Side-chain requirements for a minibinder against a TrfB domain protein

A site that mixes nonpolar side chains with charged groups and exposed backbone poses a double problem: a binder must cover the greasy surface while compensating any polar groups it takes away from water. The target here, a bacterial protein containing a TrfB transcriptional repressor domain, presents such a site to a 93-residue minibinder. All structures and outcomes are computed rather than measured, and each change in binding reflects how a model judges the variant's interface.

Target sequence: MTAEQYDALVKLMRGSPDSAGNLAARRVLVDGVSKAEAGRETGASRSTVHLTVKRYIEGYELMKKVFSS

Starting binder: SLEALRRRAARKALLAFAKDIERYVAENPGVSIIDDKTAERLLKHVDRIKDSVSKAIVEAFRELIEKIKTPGFNPDYGLKLMARAVKMLAAQQ

The target's helices supply nonpolar Leu12, Met13, Leu62, Met63, Val66 and Phe67 alongside basic Lys11, Arg55 and Lys65, while Arg14, Ser68 and Ser69 lie in loops. The binder meets them mainly with helices 3 and 4 and the loop connecting them. Each round edits the best design so far, called the parent, and is judged against it.

Round 1 combines L64M and Y77W. Binder Leu64, in helix 3, rests against target Leu62 and Val66, while Tyr77, in helix 4, covers target Ala8, Lys11 and Leu12. The predicted binding outcome, relative to the parent, is a large loss. The variant cannot be placed reliably on the target, and neither edit can be blamed alone.

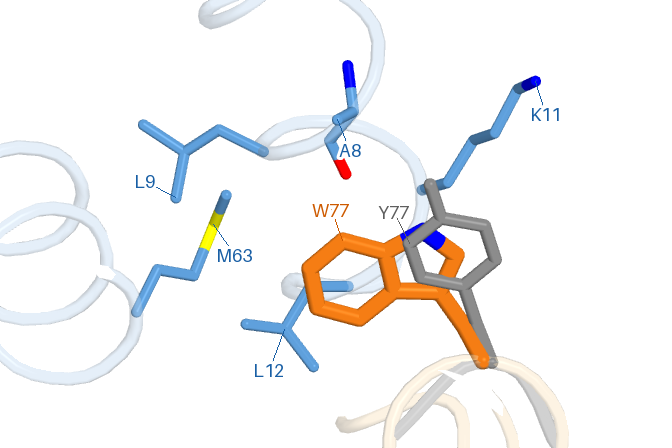
Y77W is overlaid on the parent's pose near target Ala8, Lys11 and Leu12, with the old side chain gray, the new one orange and target residues blue. Dashes in these pictures mark polar contacts in a single prediction; the discussion ignores those that don't recur across predictions.

Round 2 makes L81S in helix 4, where the leucine contacts target Leu12 and Phe67. Incorporating it is expected to reduce affinity sharply. No dependable complex emerges; serine is probably too small and polar for this greasy patch.

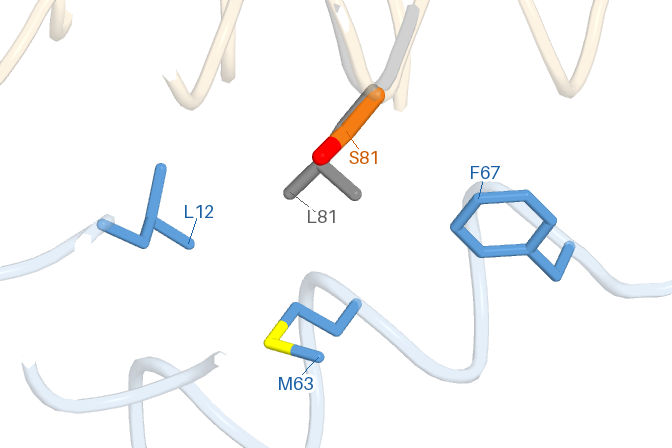
L81S is overlaid on the parent's pose near target Leu12, Met63 and Phe67.

Round 3 introduces I57N in helix 3, where the isoleucine lies against target Ser68. For this binder, the edit is predicted to help binding, and it is carried forward. Asn57 hydrogen-bonds to the backbone of target Lys65 and Ser68 and to the Ser68 side chain. These bonds plausibly outweigh two losses elsewhere: binder Leu64 loosens its packing, and binder Asn74 gives up a bond to the target's Lys11 backbone.

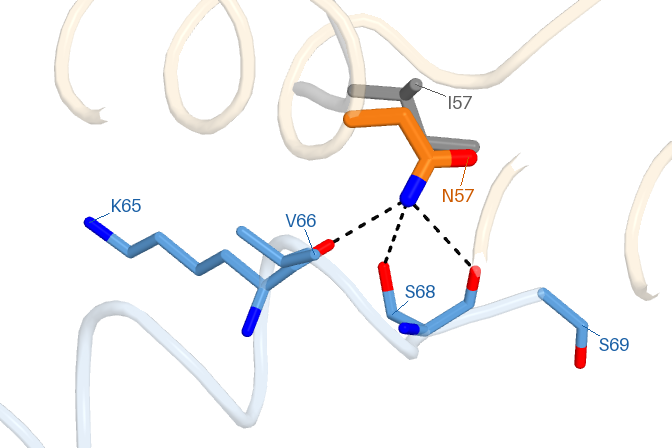
I57N is shown with target Lys65, Val66, Ser68 and Ser69.

Round 4 tests E63W in helix 3, where the glutamate leans on target Leu62. Against the new parent, the computed outcome is a large loss. No reliable arrangement is found, perhaps because the bulky indole fits poorly where a flexible, charged chain sat.

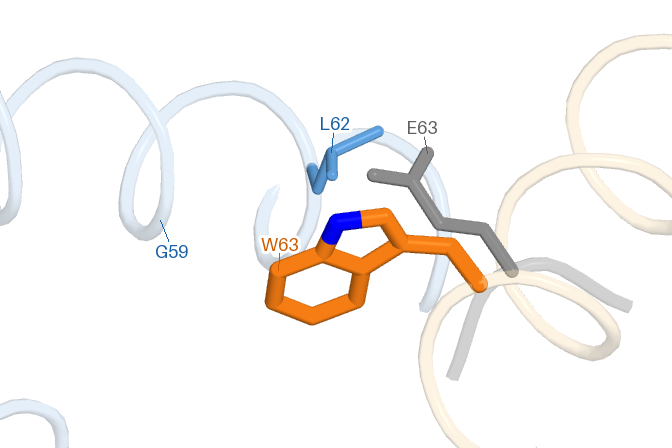
E63W is shown with target Gly59 and Leu62.

Round 5 pairs E63F, again beside target Leu62, with R84K in helix 4, where the arginine lies along target Phe67. Together they are predicted to reduce affinity greatly. The binding geometry is uncertain; the result echoes the previous aromatic at position 63, but the lysine may contribute too.

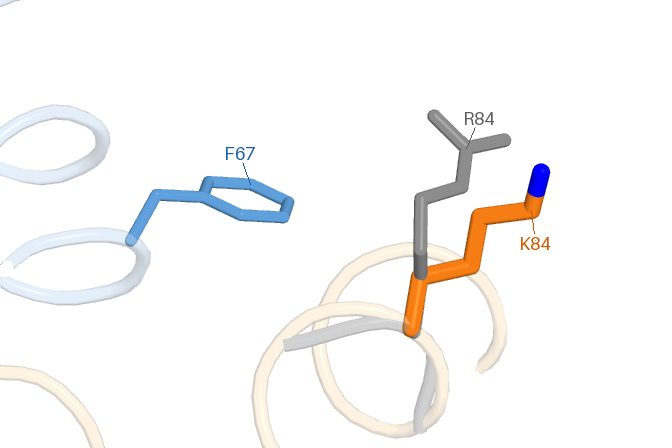
R84K is overlaid on the parent's pose beside target Phe67.

Round 6 combines S54A and A85L. Binder Ser54, in a loop, grazes target Ser68, and Ala85, in helix 4, sits against target Val66 and Phe67. The pair strongly hinders modelled binding. No trustworthy complex results. Leucine may overfill the space that alanine occupies, although the edits are not separated.

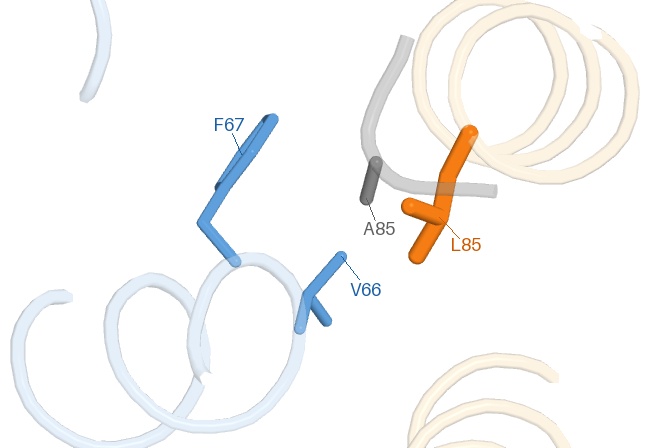
A85L is shown with target Val66 and Phe67.

Round 7 places G72D in the connecting loop, where the glycine lightly brushes target Leu12, Met13, Arg14 and Arg55. The predicted outcome is a wash, and the parent stays. Asp72 hydrogen-bonds to target Arg55 through its backbone but forms no salt bridge, which may explain why the added charge earns nothing.

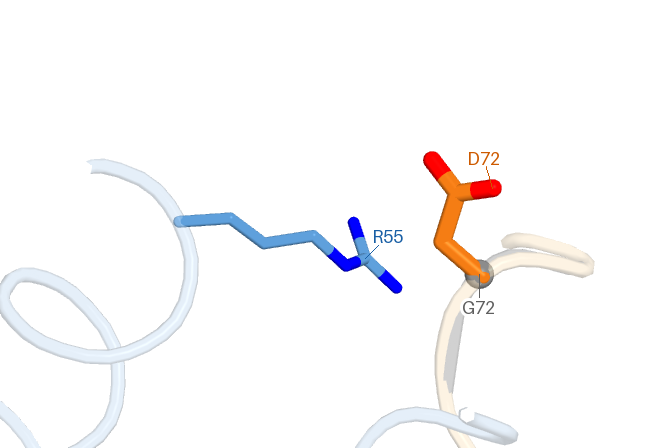
G72D is shown with target Arg55.

Round 8 makes L64P, at a leucine now only in glancing contact with target Leu12, Leu62 and Val66. Incorporating it is expected to reduce affinity severely. The variant has no credible placement. Proline lacks a backbone amide hydrogen and probably distorts helix 3.

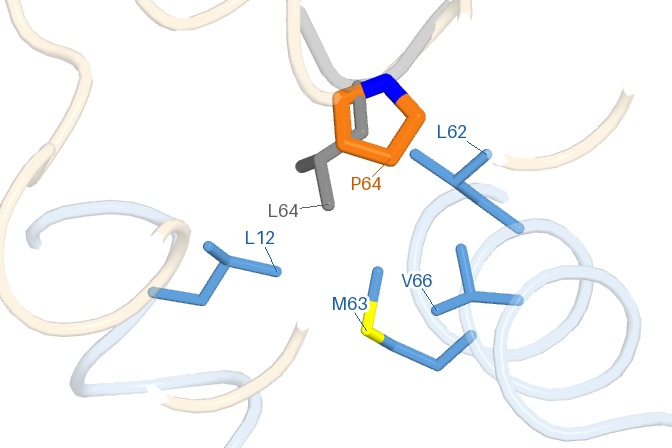
L64P is overlaid on the parent's pose near target Leu12, Leu62 and Val66.

Round 9 introduces F73Y in the connecting loop. The phenylalanine nestles against target Leu12 and Met13, and its backbone hydrogen-bonds to target Arg14. For this binder, the edit is predicted to be binding-neutral and is not kept. Tyr73 preserves those contacts, suggesting that the ring matters more than the hydroxyl. The binder's Leu64 and Asn74 contacts lost in round 3 return without evident benefit.

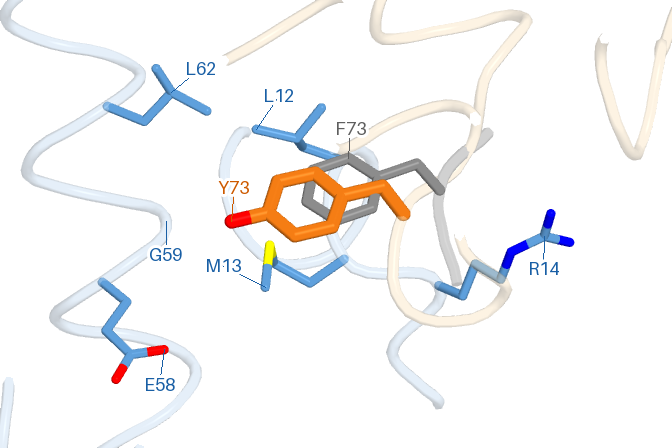
F73Y is shown with target Leu12, Met13, Arg14 and Leu62.

Round 10 combines Y77Q and L81Y in helix 4. Binder Tyr77 covers target Ala8, Lys11 and Leu12, while Leu81 meets target Leu12, Met63 and Phe67. Compared with the parent, the computed result is about even, and neither edit is retained. Gln77 keeps only the Leu12 contact, whereas Tyr81 keeps the leucine's partners, so its ring apparently supplies nonpolar surface that serine could not.

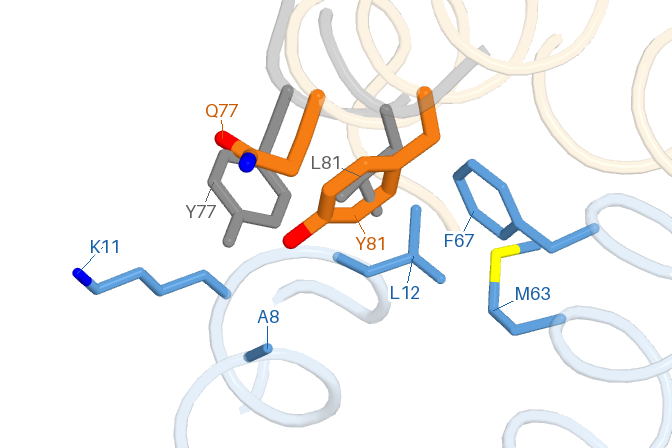
L81Y and Y77Q are shown with target Ala8, Lys11, Leu12, Met63 and Phe67.

Round 11 tests N57M, replacing the amide that hydrogen-bonds to target Lys65 and Ser68. The edit is predicted to lower affinity greatly. Met57 rests on target Val66 and Ser68 without those bonds, and gains elsewhere, including a salt bridge from binder Glu63 to target Lys65, do not compensate. The exposed backbone at the end of this target helix seems to need a polar partner.

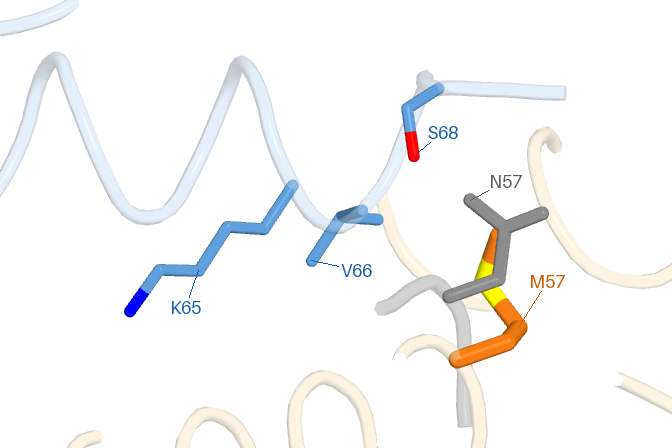
N57M is shown with target Lys65, Val66 and Ser68.

Round 12 makes L89T in helix 4, where the leucine only skims target Ser68. The edit helps predicted binding and joins I57N in the parent. Thr89 itself scarcely reaches target Ser69, so the benefit is probably indirect. Binder Ser54 and Asn57 gain bonds to the backbone of target Ser69 and Val66, respectively, and binder Leu64 settles back onto Val66. In exchange, Asn57 releases target Ser68 and binder Leu81 leaves target Phe67.

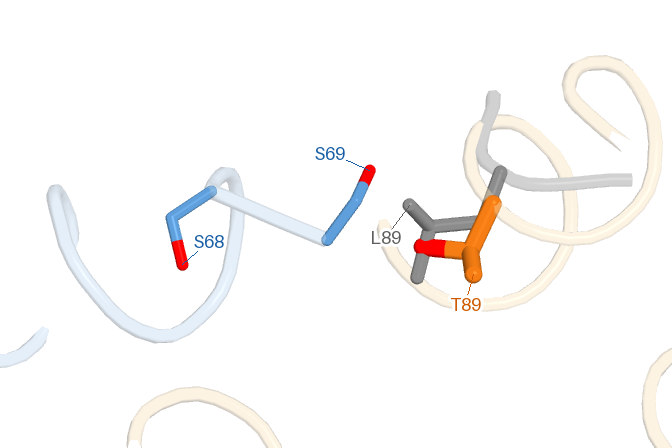
L89T is shown with target Ser68 and Ser69.

Round 13 introduces F73W, enlarging the ring that lies on target Leu12 and Met13. The modelled outcome against the parent is a wash, so Phe73 stays. Trp73 keeps that packing and the backbone bond to target Arg14, and also reaches target Leu62. There appears to be room for a larger aromatic but little reward.

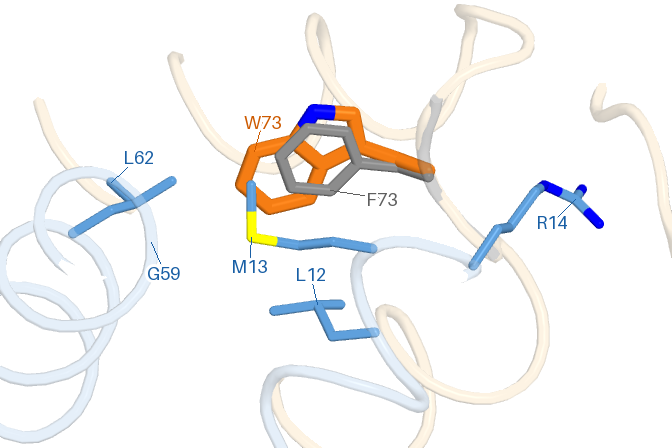
F73W is shown with target Leu12, Met13, Arg14 and Leu62.

Round 14 pairs N57L with G78Q. Binder Asn57 now bonds to the backbone of target Lys65 and Val66 and touches Ser69, while Gly78, in helix 4, just reaches target Leu12. Incorporating both is expected to reduce affinity steeply. No convincing complex forms. Losing the amide is a likely cause, given round 11, but crowding by Gln78 is also possible.

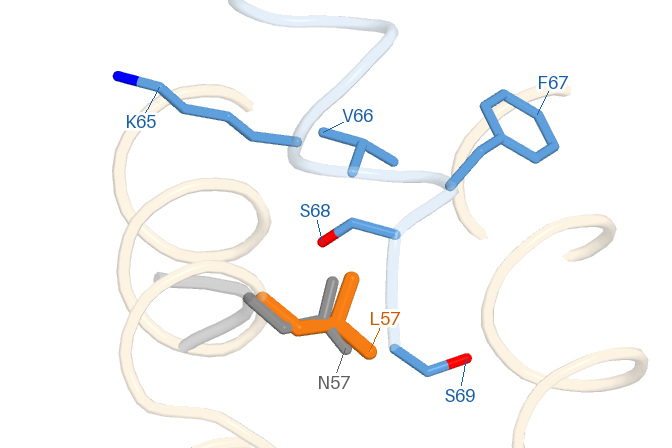
N57L is overlaid on the parent's pose near target Lys65, Val66, Ser68 and Ser69.

Round 15 combines A60G and Y77Q. Binder Ala60, in helix 3, contacts target Lys65 and Val66, and Tyr77 still covers target Ala8, Lys11 and Leu12. For this binder, the pair is predicted to help binding, and both edits are carried forward. Gly60 makes only faint contact and Gln77 lies against target Lys11. Meanwhile, binder Glu63 forms a salt bridge with target Lys65, and the Asn57 backbone bonds to target Ser68. Removing the methyl group may let helix 3 settle differently, but neither edit can claim the gain alone.

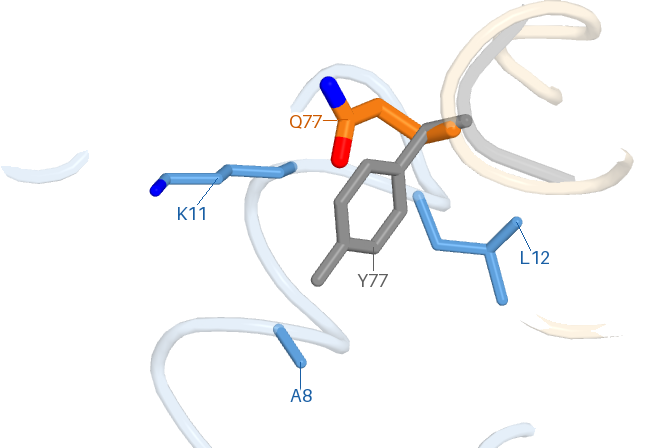
Y77Q is shown with target Ala8, Lys11 and Leu12.

Round 16 makes E63L and L64F. Binder Glu63 touches target Leu62 and pairs with Lys65, while Leu64 contacts target Met63 and Val66. Relative to the parent, the computed outcome is a large loss. Leu63 retains target Leu62, and Phe64 meets target Leu12, Leu62 and Val66, but the salt bridge and the Asn57 backbone bond to target Ser68 disappear. Added nonpolar contact seemingly cannot replace them, though the blame cannot be divided between the edits.

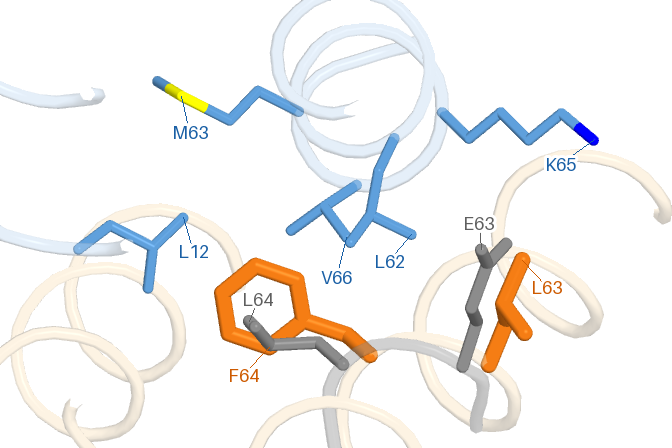
L64F and E63L are shown with target Leu12, Leu62, Met63, Lys65 and Val66.

Round 17 tests L81V, at a leucine that now rests on target Leu12. Incorporating it is predicted to leave affinity about the same, and the parent stands. Val81 contacts target Met63 and Phe67 instead, while binder Gln77 picks up Leu12, which looks like an even exchange.

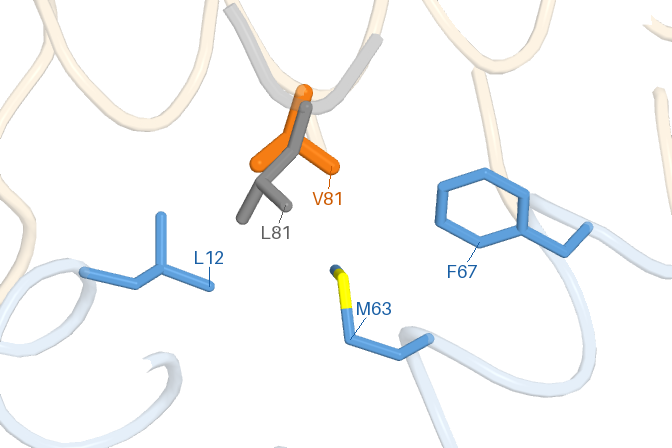
L81V is shown with target Leu12, Met63 and Phe67.

Round 18 introduces M88F in helix 4, where the methionine lies against target Phe67. The edit is modelled as binding-neutral and is not kept. Phe88 touches the same ring, suggesting that either nonpolar side chain serves. Nearby, target Ser69 trades a hydrogen bond with binder Gln92 for one with the binder's Ser54 backbone.

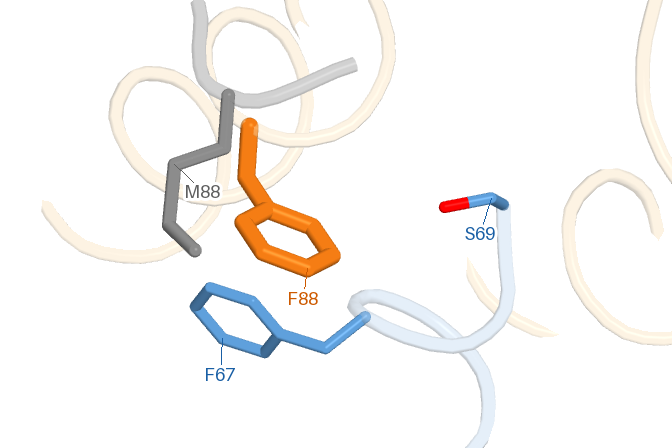
M88F is shown with target Phe67 and Ser69.

The best design overall is that of round 15. It carries I57N, A60G, Y77Q and L89T, and is predicted to bind far better than the starting binder.

Final binder: SLEALRRRAARKALLAFAKDIERYVAENPGVSIIDDKTAERLLKHVDRIKDSVSKANVEGFRELIEKIKTPGFNPDQGLKLMARAVKMTAAQQ

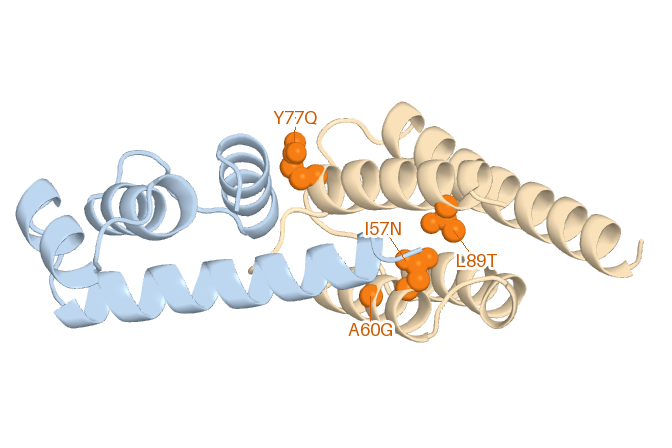
The final complex is shown with the target pale blue, the binder pale orange and the side chains that differ from the start as orange spheres.

The predictions favor a binder with a nonpolar center and polar partners at its edge. In the center, binder Phe61, Leu64, Ala85, Met88 and the stalk of Arg84 cover the target around Val66 and Phe67. Position 81 accepts leucine, valine or, alongside Y77Q, tyrosine, and position 88 accepts methionine or phenylalanine. Position 73 takes any of the aromatics tried against target Leu12 and Met13, while the backbone of its loop bonds to target Leu12 and Arg14.

At the edge, the predictions favor asparagine at binder position 57 to meet the target's exposed backbone, glutamate at 63 beside target Lys65, and threonine over leucine at 89. Glycine at 60 and glutamine at 77 are favored as a pair. The predictions argue against a nonpolar residue at 57, tryptophan at 63, proline at 64 and serine at 81. Other hydrophobic replacements at 63 and 64, and extra bulk at 78 or 85, also look unfavorable, although that evidence comes only from paired edits.